User: The target is a SnoaL-like domain-containing protein: MTRSPADLMRVNLLEVFNEPDPVRRAAVIAENYAEDVVWHEPDRVNHGRTEFVRRAAELLAETPDWAFRPAGPASGLDDIGHLGFEFGPVGRPPVVTGMDIARTDNGVIVELYTIVTEAPQP

The starting nanobody is: QVQLQESGGGLVQAGGSLRLSCAASGITISRYFVAWYRQTPGKQRERIAIIDLYGDIDYVDSVKGRFTISRDDAKNTMYLQMNSLIPEDTAVYYCNLWTIDGLRKVEFWGRGTQVTVSS

Where do they meet?

Reply: The site spans the target's helical R55, L59 and E62, strand residues including W66, V96 and T114, loops carrying D43 and R92, and the tail from P120 to P122. The nanobody's CDR3 supplies most of the contacts. Numbering is sequential along each chain, with no antibody scheme. All structures and binding effects here are computed, not measured, and may be mistaken.

User: Binder D56 forms a salt bridge with target R92, while G102 grazes target P42, V96, V116 and A119. What do D56N and G102R do?

Reply: The variant ranks lower than the starting design, which remains the parent, the base for further mutations. No reliable pose emerges. Losing the charge that pairs with R92 could hurt, as could crowding an arginine into a glycine's space.

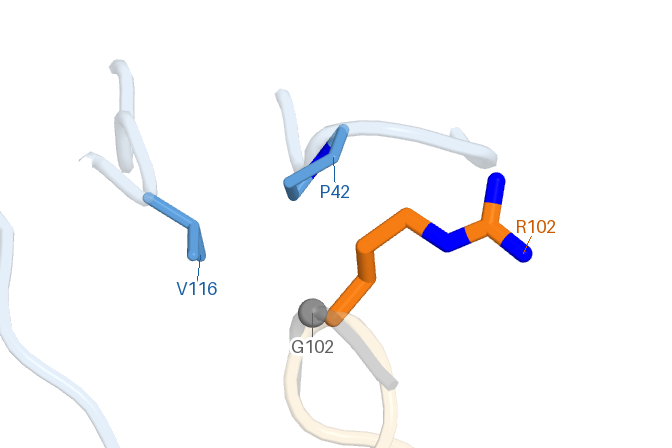
G102R near target P42 and V116, with the old residue gray, the new one orange and target residues blue. These views use one predicted model apiece and draw its polar contacts as dashes; only those that persist from model to model count as bonds in the text.

User: What about Y54L with I100F? Binder Y54 rests on target P93, and I100 on W66 and V96.

Reply: This pair scores far below the parent and is dropped. Its placement is uncertain, so contacts cannot explain the result, though a rigid ring may fit poorly at 100.

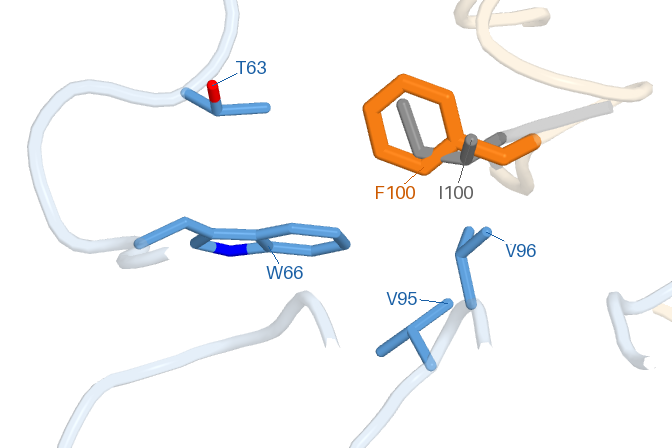
I100F beside target T63, W66, V95 and V96.

User: Suppose that isoleucine changes by I100R instead, together with R31T in CDR1, where R31 only brushes target P120 and Q121.

Reply: The combination is predicted to stabilize the complex and becomes the parent. R100 still lies against W66 and V96, and adds a salt bridge to target E62 and a hydrogen bond to T63. T31 hydrogen-bonds to the backbone of Q121. Arginine plausibly suits this spot because its hydrocarbon stem covers nonpolar surface while its tip reaches polar partners, but either mutation could contribute.

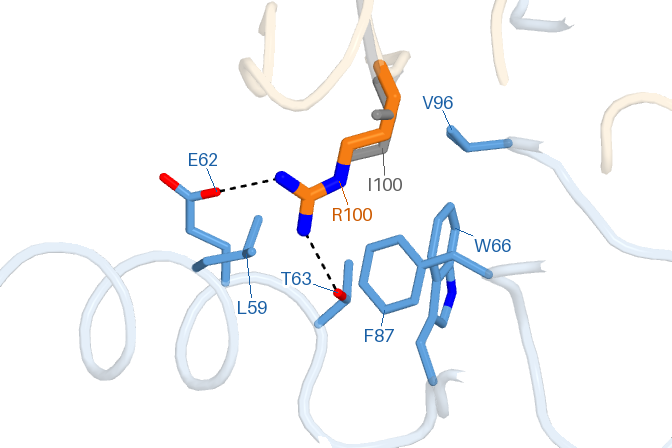
I100R among target L59, E62, T63, W66, F87 and V96.

User: How do T31I and L103E fare? T31 has that bond to Q121, and L103 in CDR3 touches target E41 and T114, with a backbone hydrogen bond to R55.

Reply: They are expected to reduce affinity sharply and are discarded. There is no dependable pose, but isoleucine lacks threonine's hydroxyl, and glutamate would bring a negative charge close to E41.

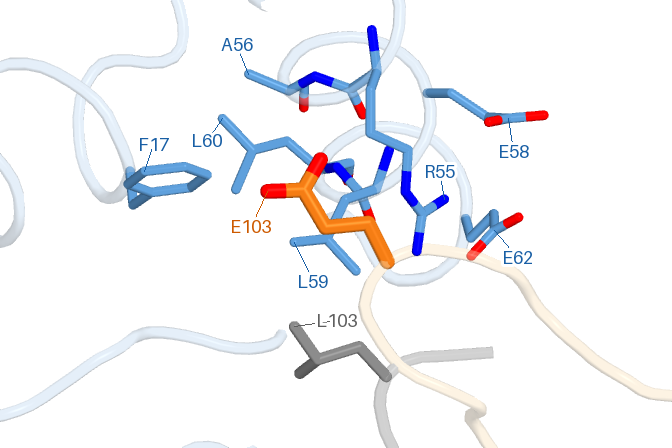
L103E overlaid on the parent's pose, with target R55, E58, L59 and E62.

User: And D56R with T99I? Binder D56 pairs with target R92, while T99 skims P120 and P122.

Reply: The variant ranks far lower, so the parent stays. It cannot be placed with confidence. Turning a salt bridge into two facing positive charges is a likely cause, although T99I is not cleared.

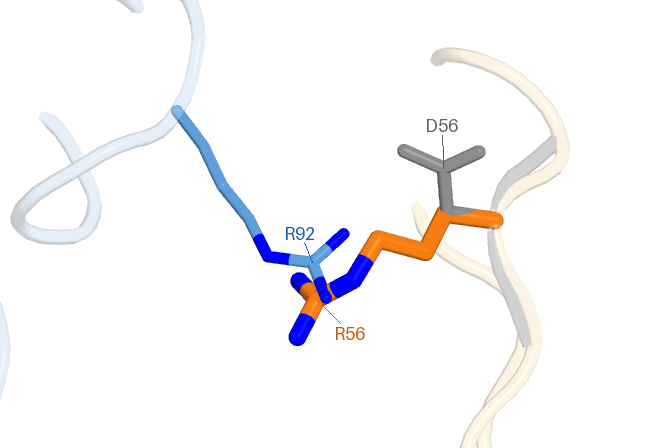
D56R superimposed on the parent's pose, beside target R92.

User: Binder Y54 touches target P93 and hydrogen-bonds to the backbone of P94, and G102 makes only glancing contact with V96, V116 and A119. What happens with Y54Q and G102N?

Reply: This variant scores above the parent and replaces it. Q54 keeps the P93 contact, and N102 settles against target P42 and V116. Elsewhere, binder L53 leaves target V95, R104 loses its salt bridge to target D43, and binder D101 sits near that like charge. Asparagine may fill a gap too small for the earlier arginine, though its effect is not isolated.

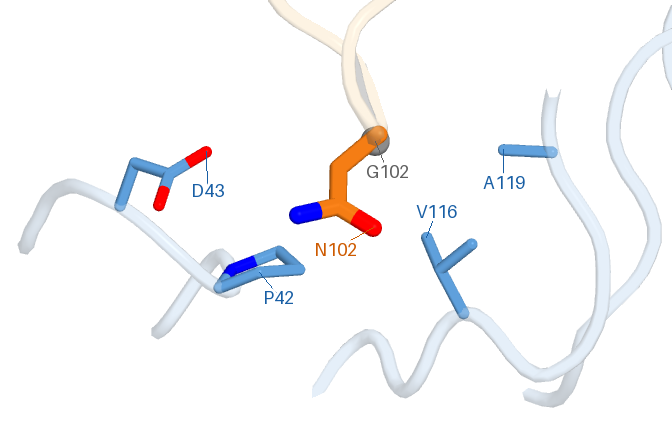
G102N near target P42, D43, V116 and A119.

User: What of T99W with R100Q? T99 hardly reaches the target's tail, whereas R100 engages E62, T63, W66 and V96.

Reply: Together they are predicted to destabilize the complex, and neither is kept. W99 now leans on P120 and P122, but the pose shifts, binder D101 loses P122, and Q100 retains only W66. The new packing probably fails to repay the loss of arginine's polar bonds.

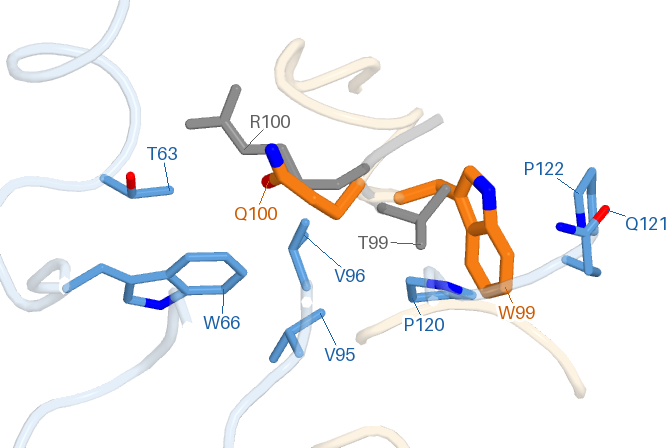
R100Q and T99W with target T63, W66, V96, P120 and P122.

User: Binder W98 lies against target T63 and W66. What does W98F do alone?

Reply: It is expected to enhance affinity and is carried forward. F98 touches the same residues, while binder K105 loses a hydrogen bond to the backbone of target E62. These contacts do not explain the gain; perhaps the smaller ring fits more easily.

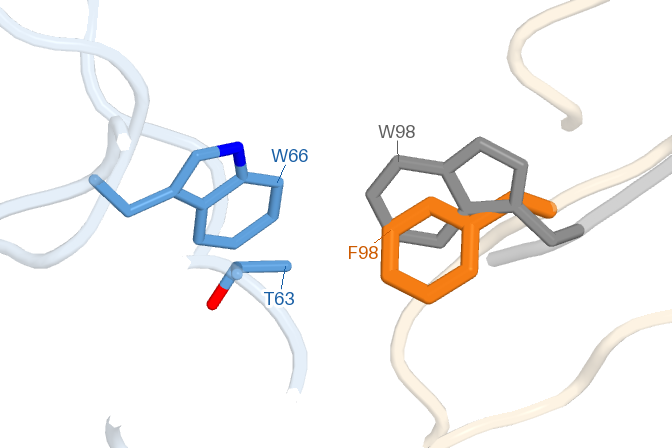
W98F beside target T63 and W66.

User: Binder D101 touches target P122 and sits near the similarly charged D43. How does D101S compare?

Reply: It scores far below the parent, so D101 stays. S101 only brushes target A119, P120 and P122. Binder R104 regains its salt bridge to D43, and R100 trades target V96 for F87. Relieving an apparent repulsion is not enough here: aspartate may support the loop's shape or its contact with the tail.

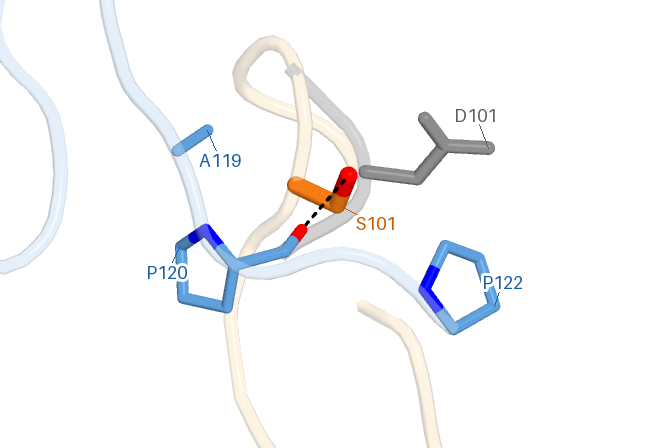
D101S near target A119, P120 and P122.

User: What about Y32L and F98P? Y32 in CDR1 rests on target P122, and F98 on T63 and W66.

Reply: They are predicted to destabilize the complex greatly and are set aside. No trustworthy pose results. Two aromatic rings disappear at once, and proline may also distort the base of CDR3.

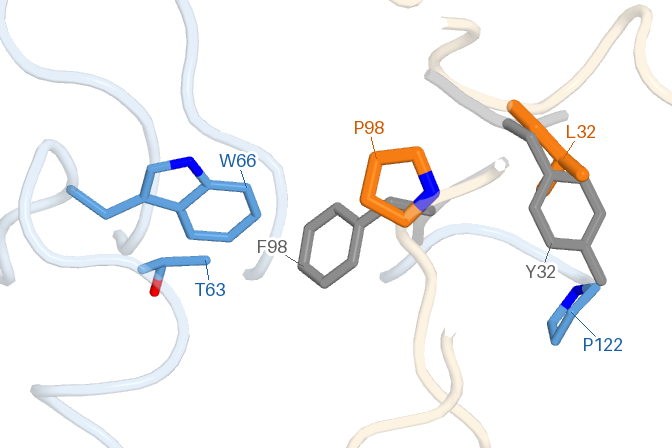
Y32L and F98P overlaid on the parent's pose, with target T63, W66 and P122.

User: Suppose D101S comes with T31R. In the parent, D101 touches target P122 and T31 bonds to the backbone of Q121.

Reply: This ranks far lower and is not kept. R31 preserves the backbone bond, and both new residues touch P122, yet binder R100 again loses target V96. Since serine reaches the tail this time, an effect on CDR3's shape better fits both D101S results.

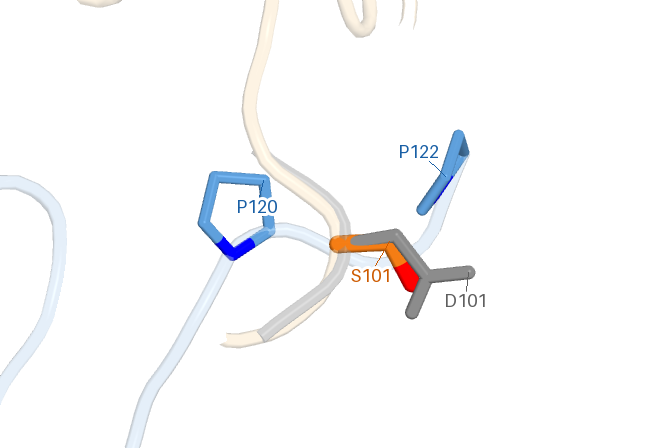
D101S beside target P120 and P122.

User: Binder L103 now contacts target F87 and T114, with its backbone bonded to R55. What does L103K do?

Reply: A large reduction in affinity is expected, and leucine stays. The pose is unresolved, but this single mutation shows that the side chain matters. Since the glutamate variant also falls, the position probably needs nonpolar packing and tolerates neither charge.

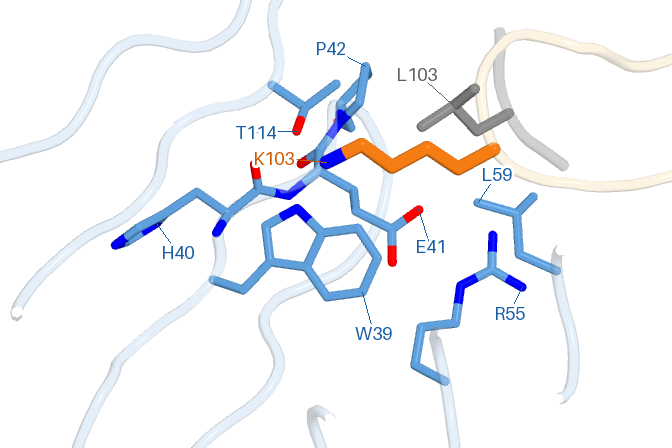
L103K laid over the parent's pose, with target E41, P42, R55, L59 and T114.

User: And Y32I with D52E? Y32 touches target P122, and D52 in CDR2 forms a salt bridge with R92.

Reply: The pair scores below the parent and is dropped. E52 keeps the salt bridge, while I32 has no lasting target contact. Losing the ring against proline is the likelier cost, though the longer acid may also matter.

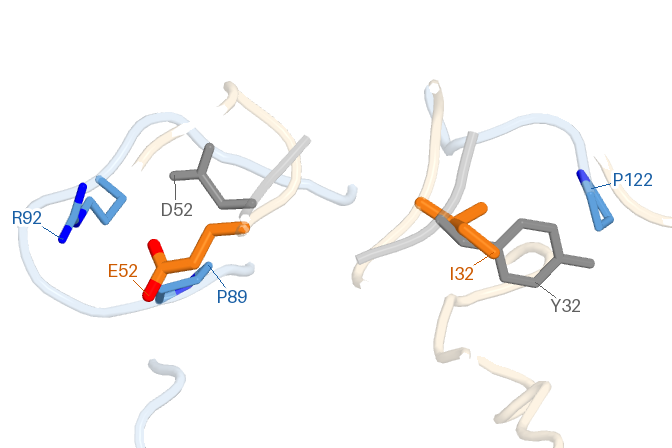
D52E and Y32I with target P89, R92 and P122.

User: How about T31R with K105L? T31 bonds to the target's Q121 backbone, and K105 in CDR3 lies against E62.

Reply: The variant ranks higher and becomes the parent. Both contacts persist, and binder R100 adds one with target F87. Position 105 apparently needs no positive charge to sit against E62, though the gain cannot be assigned to either mutation. The result also suggests that D101S drives the fall when paired with T31R.

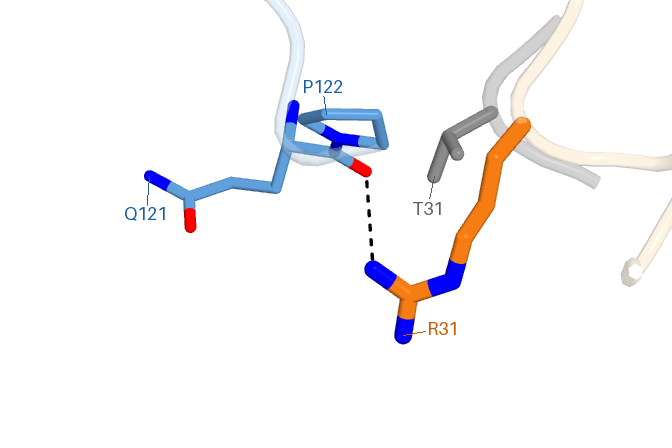
T31R near target Q121 and P122.

User: What do F98L and L103V do? F98 touches target T63 and W66, while L103 meets E41, F87 and T114 and bonds to R55.

Reply: They score far below the parent, which is retained. No convincing pose is found. Both replacements are nonpolar but smaller, so they may fail to reach the surfaces their predecessors cover.

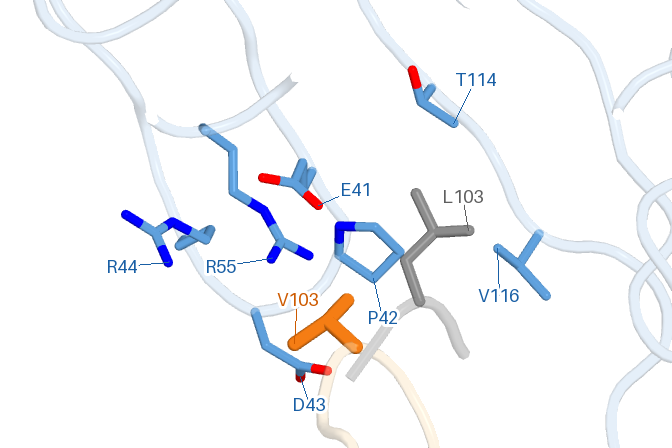
L103V superimposed on the parent's pose, with target E41, P42, R55, T114 and V116.

User: Binder D52 pairs with target R92, and L105 touches E62. What about D52E with L105Y?

Reply: Strong destabilization is predicted, and both are discarded. The binding geometry is uncertain. Tyrosine may be too bulky at 105, but D52E appears in two losing variants and could share the blame.

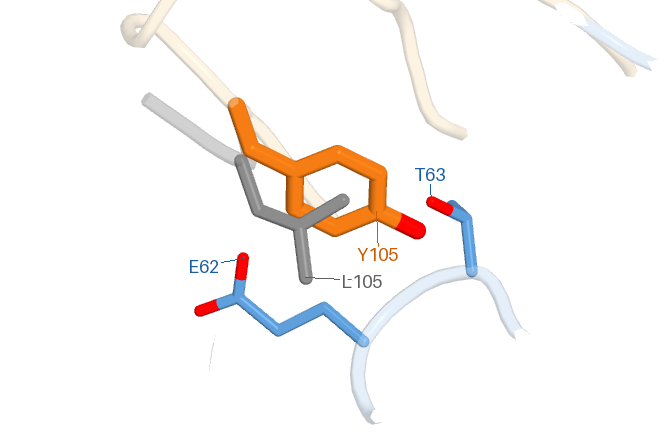
L105Y overlaid on the parent's pose, beside target E62 and T63.

User: And R31N with R100F? R31 bonds to the target's Q121 backbone. R100 bonds to target E62, T63 and the L59 backbone, covers W66, F87 and V96, and lies near the positive R55.

Reply: This variant ranks lower, leaving the parent in place. N31 keeps the backbone bond, but F100 touches only T63 and W66. Binder L103 trades target T114 for V96. The likely cost is arginine's polar network, which a phenyl ring cannot supply.

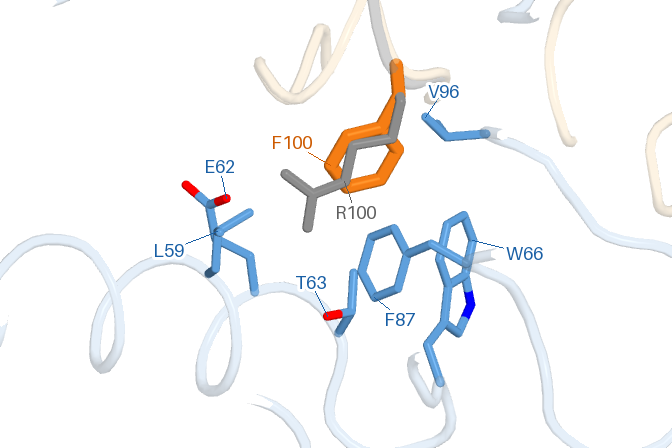
R100F among target L59, E62, T63, W66, F87 and V96.

User: Binder F33 in CDR1 rests on target W66 and V95, and F98 on T63 and W66. How do F33R and F98L fare?

Reply: They are expected to reduce affinity substantially and are not adopted. R33 finds no stable partner, and L98 keeps only T63. Both positions lose W66, which suggests that aromatic packing around this tryptophan is important.

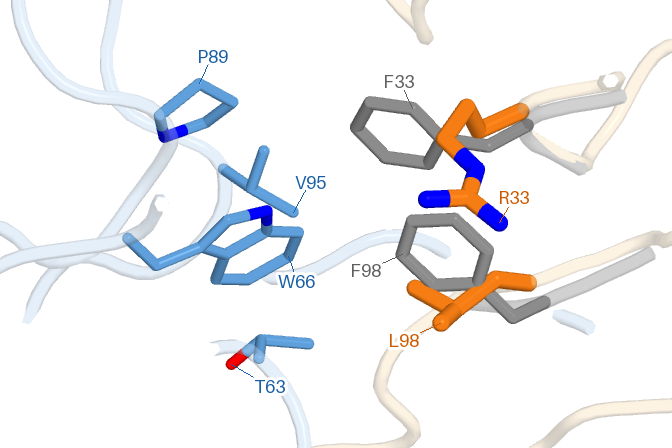
F98L and F33R with target T63, W66, P89 and V95.

User: Which design is best overall?

Reply: The one carrying Y54Q, W98F, I100R, G102N and K105L, with position 31 back at its original arginine. It ranks far higher than the start, and its interface is predicted with confidence.

Its sequence is: QVQLQESGGGLVQAGGSLRLSCAASGITISRYFVAWYRQTPGKQRERIAIIDLQGDIDYVDSVKGRFTISRDDAKNTMYLQMNSLIPEDTAVYYCNLFTRDNLRLVEFWGRGTQVTVSS

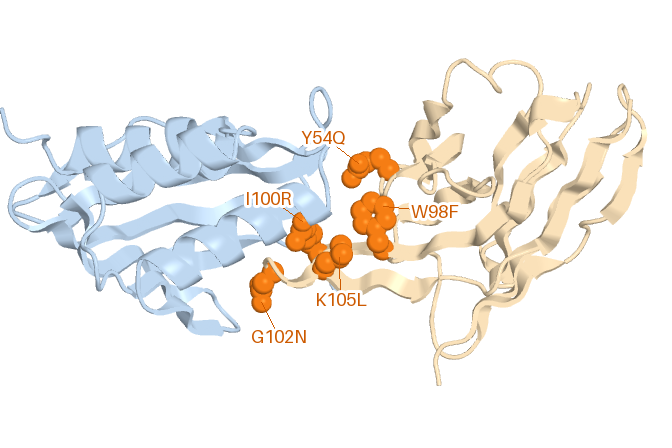
The whole final complex, with the target pale blue, the binder pale orange and side chains that differ from the start as orange spheres.

User: What does this target want from a binder?

Reply: The predictions favor aromatic rings at binder 33 and 98 around target W66, with phenylalanine over tryptophan at 98. Beside them, arginine at 100 combines nonpolar packing with bonds to target E62 and T63. CDR3 does best with aspartate at 101, a modest side chain such as asparagine at 102, and leucines at 103 and 105.

At the edges, binder D52, D56 and D58 pair with target R92, and framework R47 pairs with target D65. Binder Y32 rests on the target's P122, while 31 can bond to the Q121 backbone with several polar residues.

The clearest mutations to avoid are D101S and L103K, each predicted to be very costly alone. Paired mutations also argue, less directly, against removing the rings at 32, 33 and 98, replacing R100, shortening L103 or making it acidic, and neutralizing or reversing the charge at 56.